Side-chain swaps in a minibinder against cold shock protein ScoF

The target is ScoF, a cold shock protein from Streptomyces coelicolor. Its site is a face of beta strands rich in aromatic side chains, bordered by loops carrying charged and polar residues.

Target sequence: MASGTVKWFNSEKGFGFIAQDGGGPDVFAHYSNINAQGYRELQEGQAVTFDITQGQKGPQAENITPA

Starting minibinder, 94 residues: HLSKKERKRRIRELKKNVKVLVKFYRNVRKLVKADAKKLRKAGLKPIPKSYLKSMRKYRLKLKKIDDYSVDEAKDLIADFADKKEETTEAVESQ

In silico complex, binder last:
């Protein structure tokens, strides 16, 4: 489990990036991986926790939860 | 609105996000090519080349990211990411 701050998020397209606490590369975030009630979107500056999934496509954030 | 200095700073940060997406693009391109070879051997139709062509179009536009406003750059990055997801789903559905 990692934590970070939403760097930016495009709510129309459902994509954005999360800046990791403690450094490292920004992590790609897709709206389908957001654990939130109602609208699945993130706000710039929002604190989140998430898992980084390593796959054939590369790393991205999963289980993104408002902190 | 943003100062010229602040815009340049935000564009530099977006370039880091583009690097992440280019890595995804390269991985997806490999998956599409390997999948197409497998499908042709099985006598099946591969995923349309237009998926890769669209991804390449956005990648080429993002090489000129310094010419865009911050909002335009974010939209282009999102379009690139959207096509990446669409292409990946098409490969995985085969």
């Amino acid at each position: 489990m990692a934590s970070g701050t939403v760097k930016w998020f495009n709510s129309e397209k459902g994509f954005g990036f999360i800046a990791q606490d403690g450094g490292g590369p920004d992590v790609f975030a897709h709206y389908s991986n957001i654990n939130a009630q109602g609208y699945r979107e993130l706000q710039e500056g929002q604190a989140v926790t998430f898992d980084i999934t390593q796959g054939q496509k590369g790393p991205q954030a999963e289980n993104i939860t408002p902190a | 609105h943003l100062s010229k200095k602040e815009r340049k700073r935000r564009i530099r940060e977006l370039k880091k996000n583009v690097k992440v997406l280019v890595k995804f693009y390269r991985n997806v391109r490999k998956l599409v090519k390997a999948d197409a070879k497998k499908l042709r051997k099985a006598g099946l139709k591969p995923i349309p080349k237009s998926y890769l062509k669209s991804m390449r179009k956005y990648r080429l536009k993002l090489k000129k990211i310094d010419d865009y406003s911050v909002d335009e750059a974010k939209d282009l990055i999102a379009d690139f990411a959207d096509k990446k997801e669409e292409t990946t789903e098409a490969v995985e559905s085969q």

The target's strands present Trp8, Phe15, Phe17 and Phe28, with Lys7, Lys13, Asp26, Gln56 and Lys57 around them. The binder meets this surface with helices 1 and 3. All structures here are computer models, and every effect on binding is predicted from them rather than measured.

Candidate 1 swaps Thr88 to Val in binder helix 3, and the predicted effect is neutral. Either side chain rests against target Lys57, so the threonine hydroxyl seems dispensable. Some other contacts drop out, including the salt bridge from binder Glu92 to that lysine. The starting design stays.

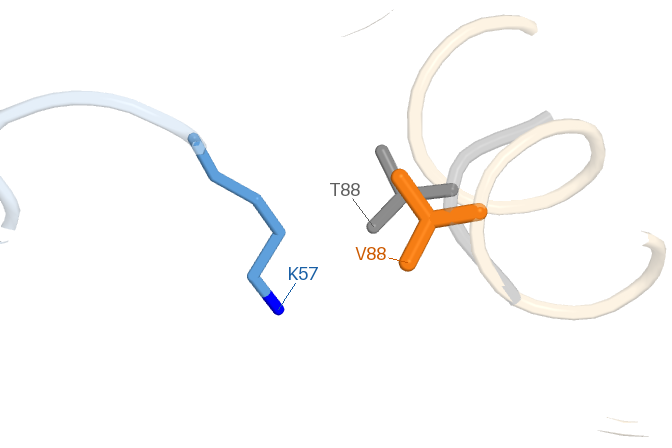
Thr88 to Val beside target Lys57, with the old side chain in gray, the new one in orange and the target in blue. Dashes in these pictures mark polar contacts in a single prediction; some don't hold up in repeat predictions, and the text doesn't count them.

Candidate 2 combines Glu13 to Tyr, Asn27 to Gln and Thr88 to Gln, and is predicted to bind worse. Originally, binder Glu13 pairs with target Lys7, Asn27 hydrogen-bonds to the backbone of target Gln56 and Lys57, and Thr88 lies against that same Lys57. The new complex cannot be placed reliably, so disruption of those contacts is only a possible cause.

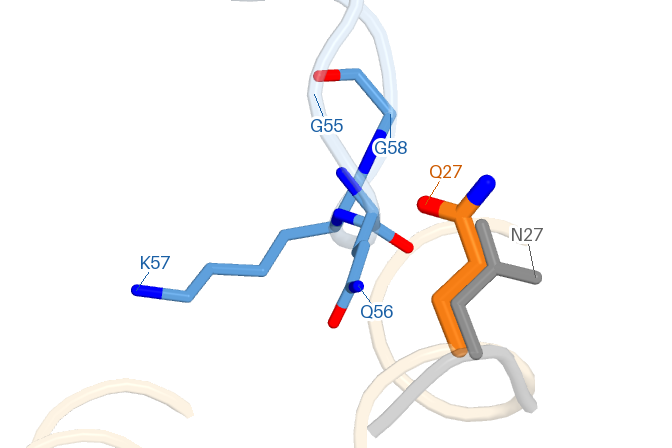
Asn27 to Gln, shown with target Gly55, Gln56, Lys57 and Gly58.

Candidate 3 changes Leu31 to Tyr in binder helix 1. The modelled interaction gets weaker. The leucine only grazes target Gln56 and Lys57. A larger ring may fit poorly beside this loop, but the resulting arrangement is too uncertain to tell.

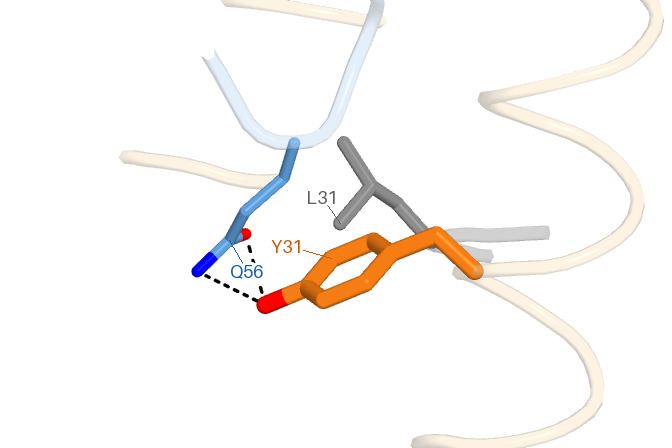
Leu31 to Tyr near target Gln56, with the old binder laid onto the new pose.

With Thr88 to Ser in candidate 4, the modelled interface deteriorates. Serine still touches target Lys57, but binder Phe24 loses its packing against target Phe28 and Gly58, while new contacts form with target Gln56, Pro59 and Gln60. Since valine is tolerated here, the branched shape it shares with threonine may help.

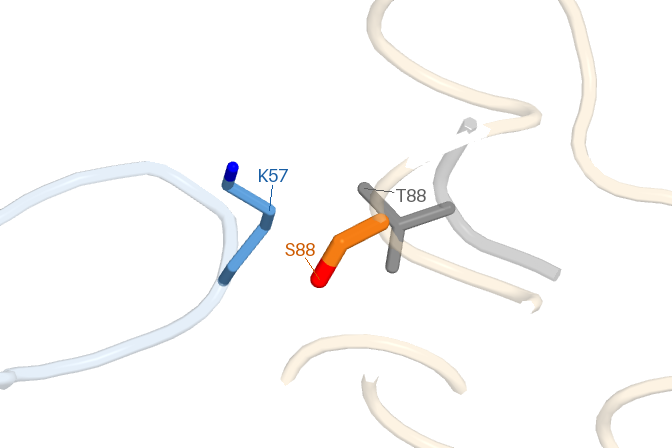
Thr88 to Ser next to target Lys57.

Candidate 5 swaps Ala78 to Val in binder helix 3, and the modelled interaction gets much stronger. Alanine touches target Lys13 and Phe15, whereas valine reaches Trp8 and Asn10 as well as Phe15. Its extra methyl groups probably fill space beside the aromatic rings, outweighing a lost salt bridge between binder Asp79 and target Lys13. This becomes the best design so far.

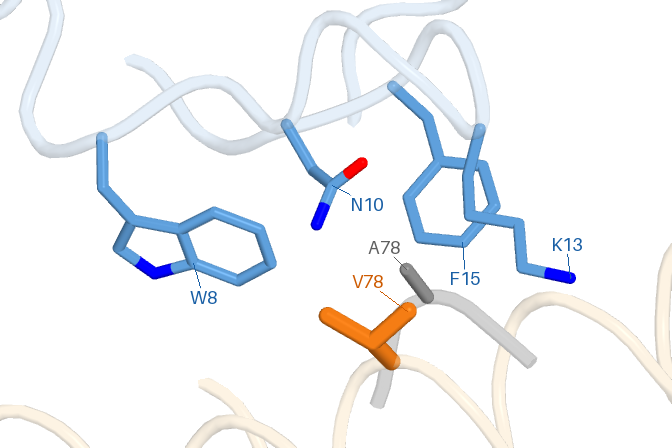
Ala78 to Val among target Trp8, Asn10, Lys13 and Phe15.

Candidate 6 brings Lys74 to Val, Val78 to Tyr and Ala81 to Trp into helix 3. The predicted effect is strongly negative. The replaced residues together cover target Trp8, Asn10 and Phe15. Two large rings could crowd that patch, though no dependable pose emerges and no single swap can be blamed.

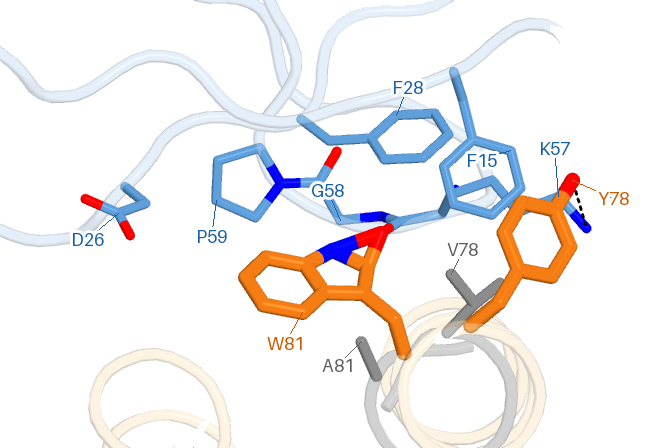
Val78 to Tyr and Ala81 to Trp with target Phe15, Asp26, Phe28 and Lys57 to Pro59, the old binder overlaid on the new pose.

Candidate 7, Lys53 to Arg in binder helix 2, is predicted to bind slightly worse. The charge is unchanged, and neither residue keeps in contact with the target. Small shifts elsewhere offer no clear explanation.

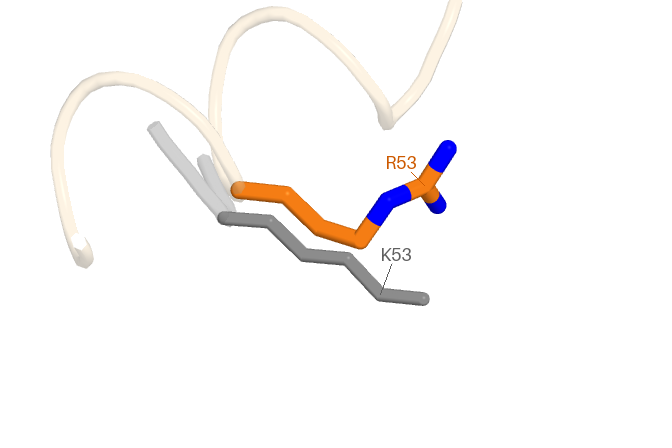
Lys53 to Arg, with no target residue near enough to draw.

Candidate 8 joins Asn17 to Ser, Val78 to Glu and Thr88 to Phe, and the modelled interface deteriorates sharply. Binder Ser17 keeps hydrogen bonding to target Asp26 but loses the bond to Trp8. Binder Glu78 hydrogen-bonds to target Asn10, yet puts a charge against Trp8 and Phe15, where shedding water is probably costly. Binder Phe88 touches target Gln56 as well as Lys57. Any of the three swaps could contribute.

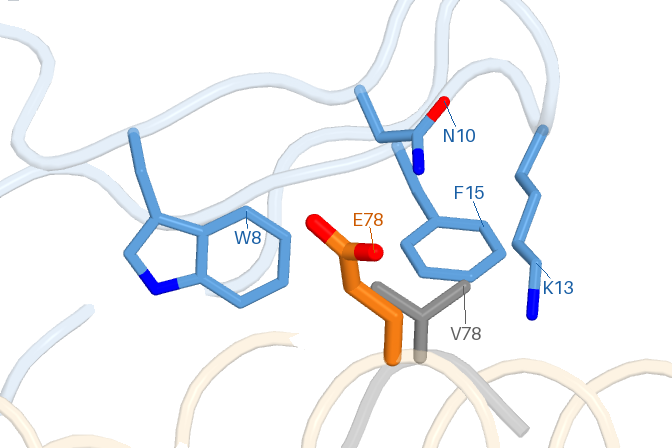
Val78 to Glu, shown with target Trp8, Asn10, Lys13 and Phe15.

Candidate 9 changes Asn17 to Asp in binder helix 1, leaving predicted binding about the same. Aspartate keeps the hydrogen bond to target Trp8 and the packing on Phe17, and adds a salt bridge to Lys7. However, the hydrogen bond to target Asp26 gives way to a close approach of like charges, which may cancel the gain. The swap is not kept.

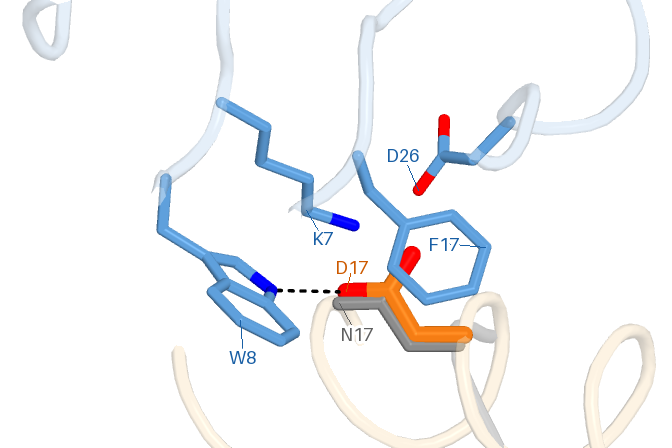
Asn17 to Asp among target Lys7, Trp8, Phe17 and Asp26.

For candidate 10, Ile47 to Leu in a binder loop, the predicted effect is negative. Neither side chain has a lasting contact with the target. Binder Lys84 comes off target Phe28 and binder Glu92 settles against target Lys57, but the link to the swap is unclear.

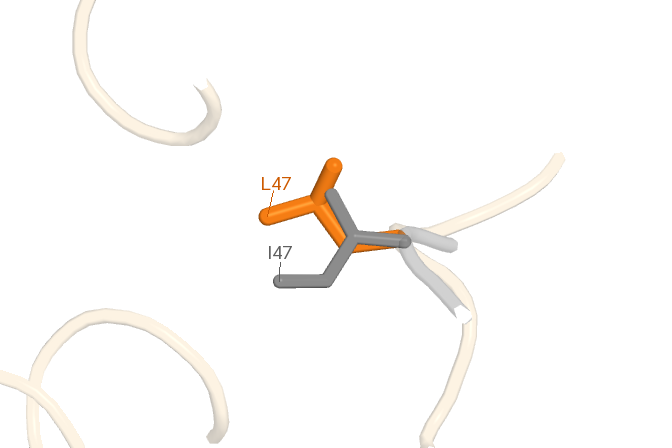
Ile47 to Leu, with no target residue within drawing range.

Candidate 11 carries Asn17 to His, Asn27 to Gln and Ala81 to Gln, and is predicted to bind far worse. Beforehand, these positions provide hydrogen bonds to target Trp8, Asp26 and the Lys57 backbone, plus packing on Phe15 and Phe17. Each replacement is larger, suggesting crowding, but the model gives no trustworthy placement to check.

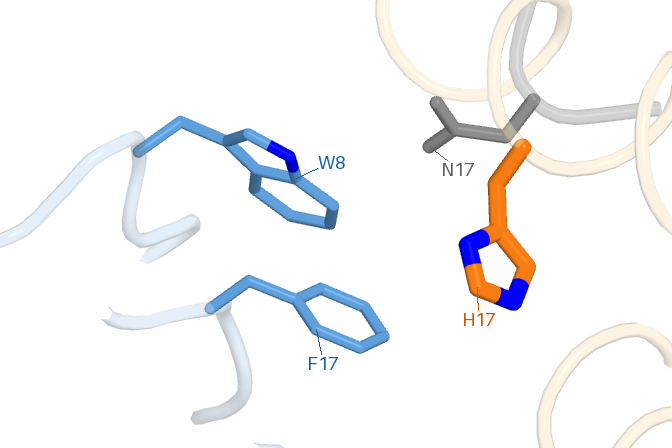
Asn17 to His near target Trp8 and Phe17, with the old binder superposed on the new pose.

Candidate 12 combines Asn17 to Asp, Asp35 to Asn and Lys63 to Arg. The modelled interface improves. Binder Asp17 again trades its hydrogen bond with target Asp26 for a salt bridge with Lys7, while binder positions 35 and 63 make no persistent target contact. Asp17 alone is neutral, so the gain appears to involve the other swaps or the combination. Removing the charge at 35 might offset the one added at 17, but the contacts do not settle this. All three swaps are carried forward.

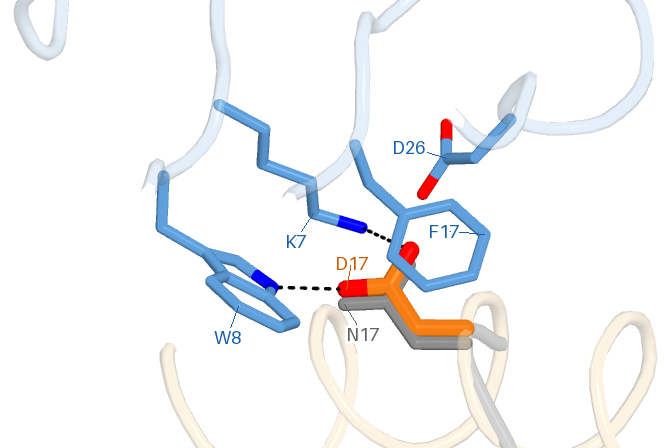
Asn17 to Asp, shown with target Lys7, Trp8, Phe17 and Asp26.

Candidate 13 swaps Glu85 to Phe in binder helix 3, and the modelled interaction gets much weaker. Glutamate lies against target Phe28 and forms a salt bridge with Lys57. Phenylalanine touches target Phe28 and His30 but cannot pair with the lysine, and binder Phe24 and Asn27 lose their hold on it too. The acid may therefore help position this target loop.

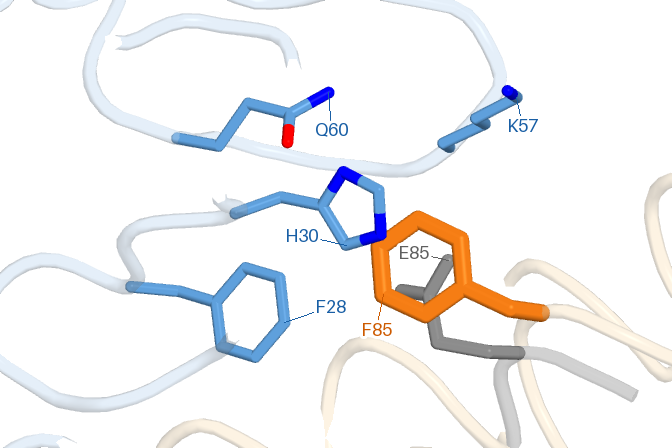
Glu85 to Phe beside target Phe28, His30, Lys57 and Gln60.

In candidate 14, Leu21 to Trp, Phe24 to Trp and Glu85 to Tyr have a strongly negative predicted effect. The original side chains cover target Phe17, Phe28 and the stretch from Lys57 to Pro59. The new binder finds no reliable position; excess bulk and removal of the Glu85 charge are both plausible causes.

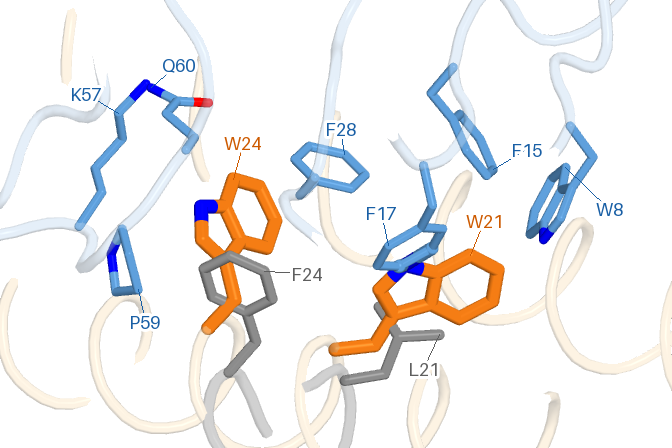
Phe24 to Trp and Leu21 to Trp with target residues including Trp8, Phe15, Phe17, Phe28 and Lys57.

Candidate 15 changes Lys16 to Glu in binder helix 1, and the modelled interaction is essentially unchanged. Both residues only brush target Lys7 and Asp26, which may be why reversing the charge matters little, even though binder Glu13 loses its salt bridge. Lys16 stays.

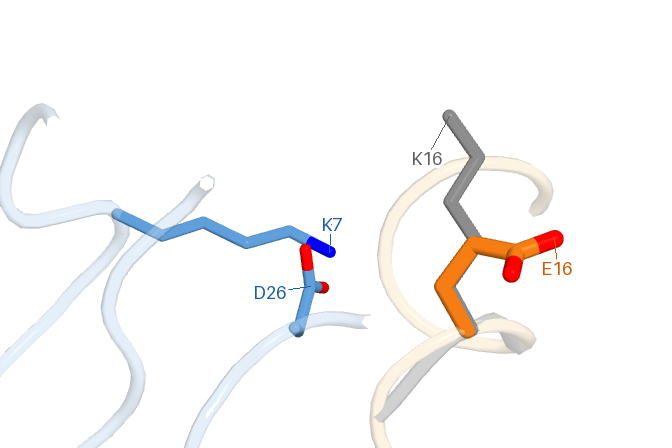
Lys16 to Glu near target Lys7 and Asp26.

Candidate 16, Phe24 to Met in binder helix 1, is predicted to bind better. Phenylalanine contacts target Phe28, Lys57, Gly58 and Pro59, while methionine keeps only Phe28. Binder Asn27 also loses its hydrogen bond to the target backbone. These losses do not explain the gain, although a flexible side chain may sit more easily here than a rigid ring. This is now the best design so far.

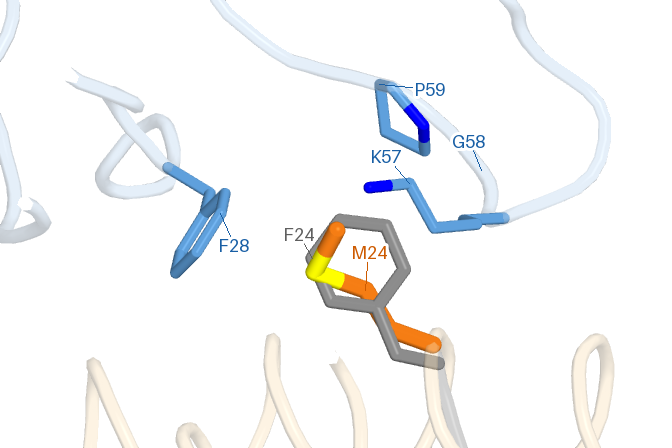
Phe24 to Met beside target Phe28, Lys57, Gly58 and Pro59.

Candidate 17 introduces Asp17 to Lys, Asn27 to Lys and Lys49 to Val, and the modelled interface deteriorates greatly. Before the swaps, binder Asp17 pairs with target Lys7, Asn27 rests on target Lys57, and position 49 has no regular partner. The new lysines could repel those of the target, but the pose is too doubtful to confirm it.

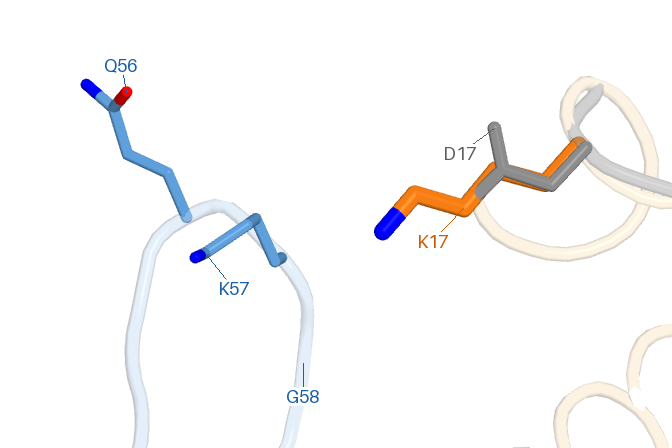
Asp17 to Lys with target Gln56, Lys57 and Gly58, the old binder laid onto the new pose.

Candidate 18 repeats Ile47 to Leu on the best design so far, with a neutral predicted effect. The loop residue again makes no sustained target contact, while binder Val28 gains one with target Lys57. The contrast with candidate 10 suggests that the effect depends on the surrounding sequence. Ile47 stays.

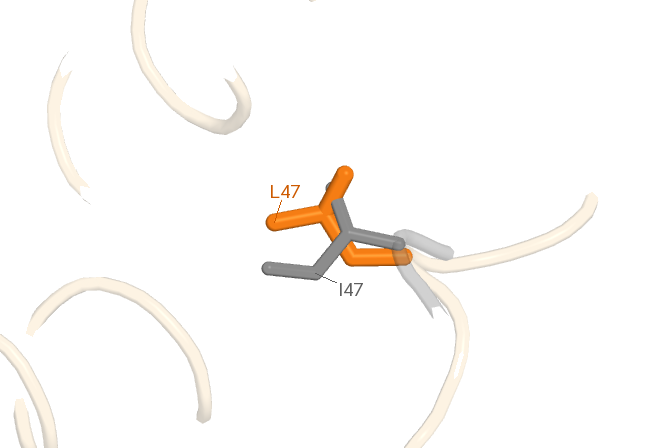
Ile47 to Leu, with no target residue close enough to show.

The best design overall is candidate 16, which is predicted to bind far better than the start and has a confidently modelled interface. It carries Asn17 to Asp, Phe24 to Met, Asp35 to Asn, Lys63 to Arg and Ala78 to Val.

Final sequence: HLSKKERKRRIRELKKDVKVLVKMYRNVRKLVKANAKKLRKAGLKPIPKSYLKSMRKYRLKLRKIDDYSVDEAKDLIVDFADKKEETTEAVESQ

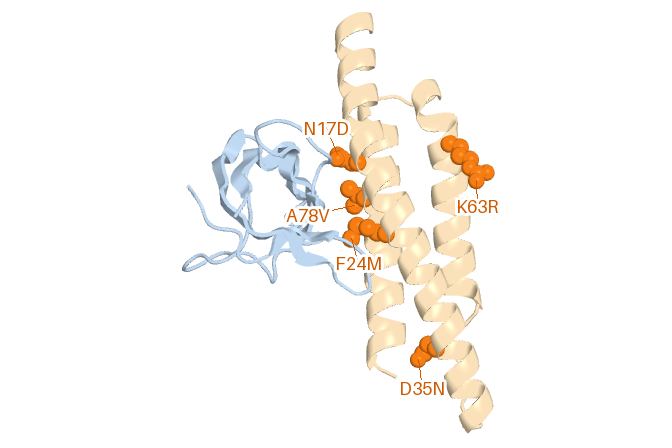
The whole final complex, with the target in pale blue, the binder in pale orange and side chains that differ from the start as orange spheres.

The predictions favor a binder that covers ScoF's aromatic face with nonpolar side chains of modest size. The clearest case is valine at binder position 78, against target Trp8 and Phe15, flanked by binder Lys74, Ile77 and Ala81. On helix 1, Val20 and Leu21 cover target Phe17, and methionine is preferred to phenylalanine at position 24, against target Phe28.

Around this core, the favored design sets acids opposite target lysines: binder Glu13 and Asp17 pair with Lys7, and binder Asp82 with Lys13. Binder position 17 accepts Asn or Asp, both of which hydrogen-bond to target Trp8. Near target Lys57, the models support keeping Glu85 and Asn27, with Thr or Val at 88. They disfavor Phe at 85, Tyr at 31 and Ser at 88. Large rings in the core, a charge at 78 and lysines facing target lysines also look best avoided, although that evidence comes only from combined swaps.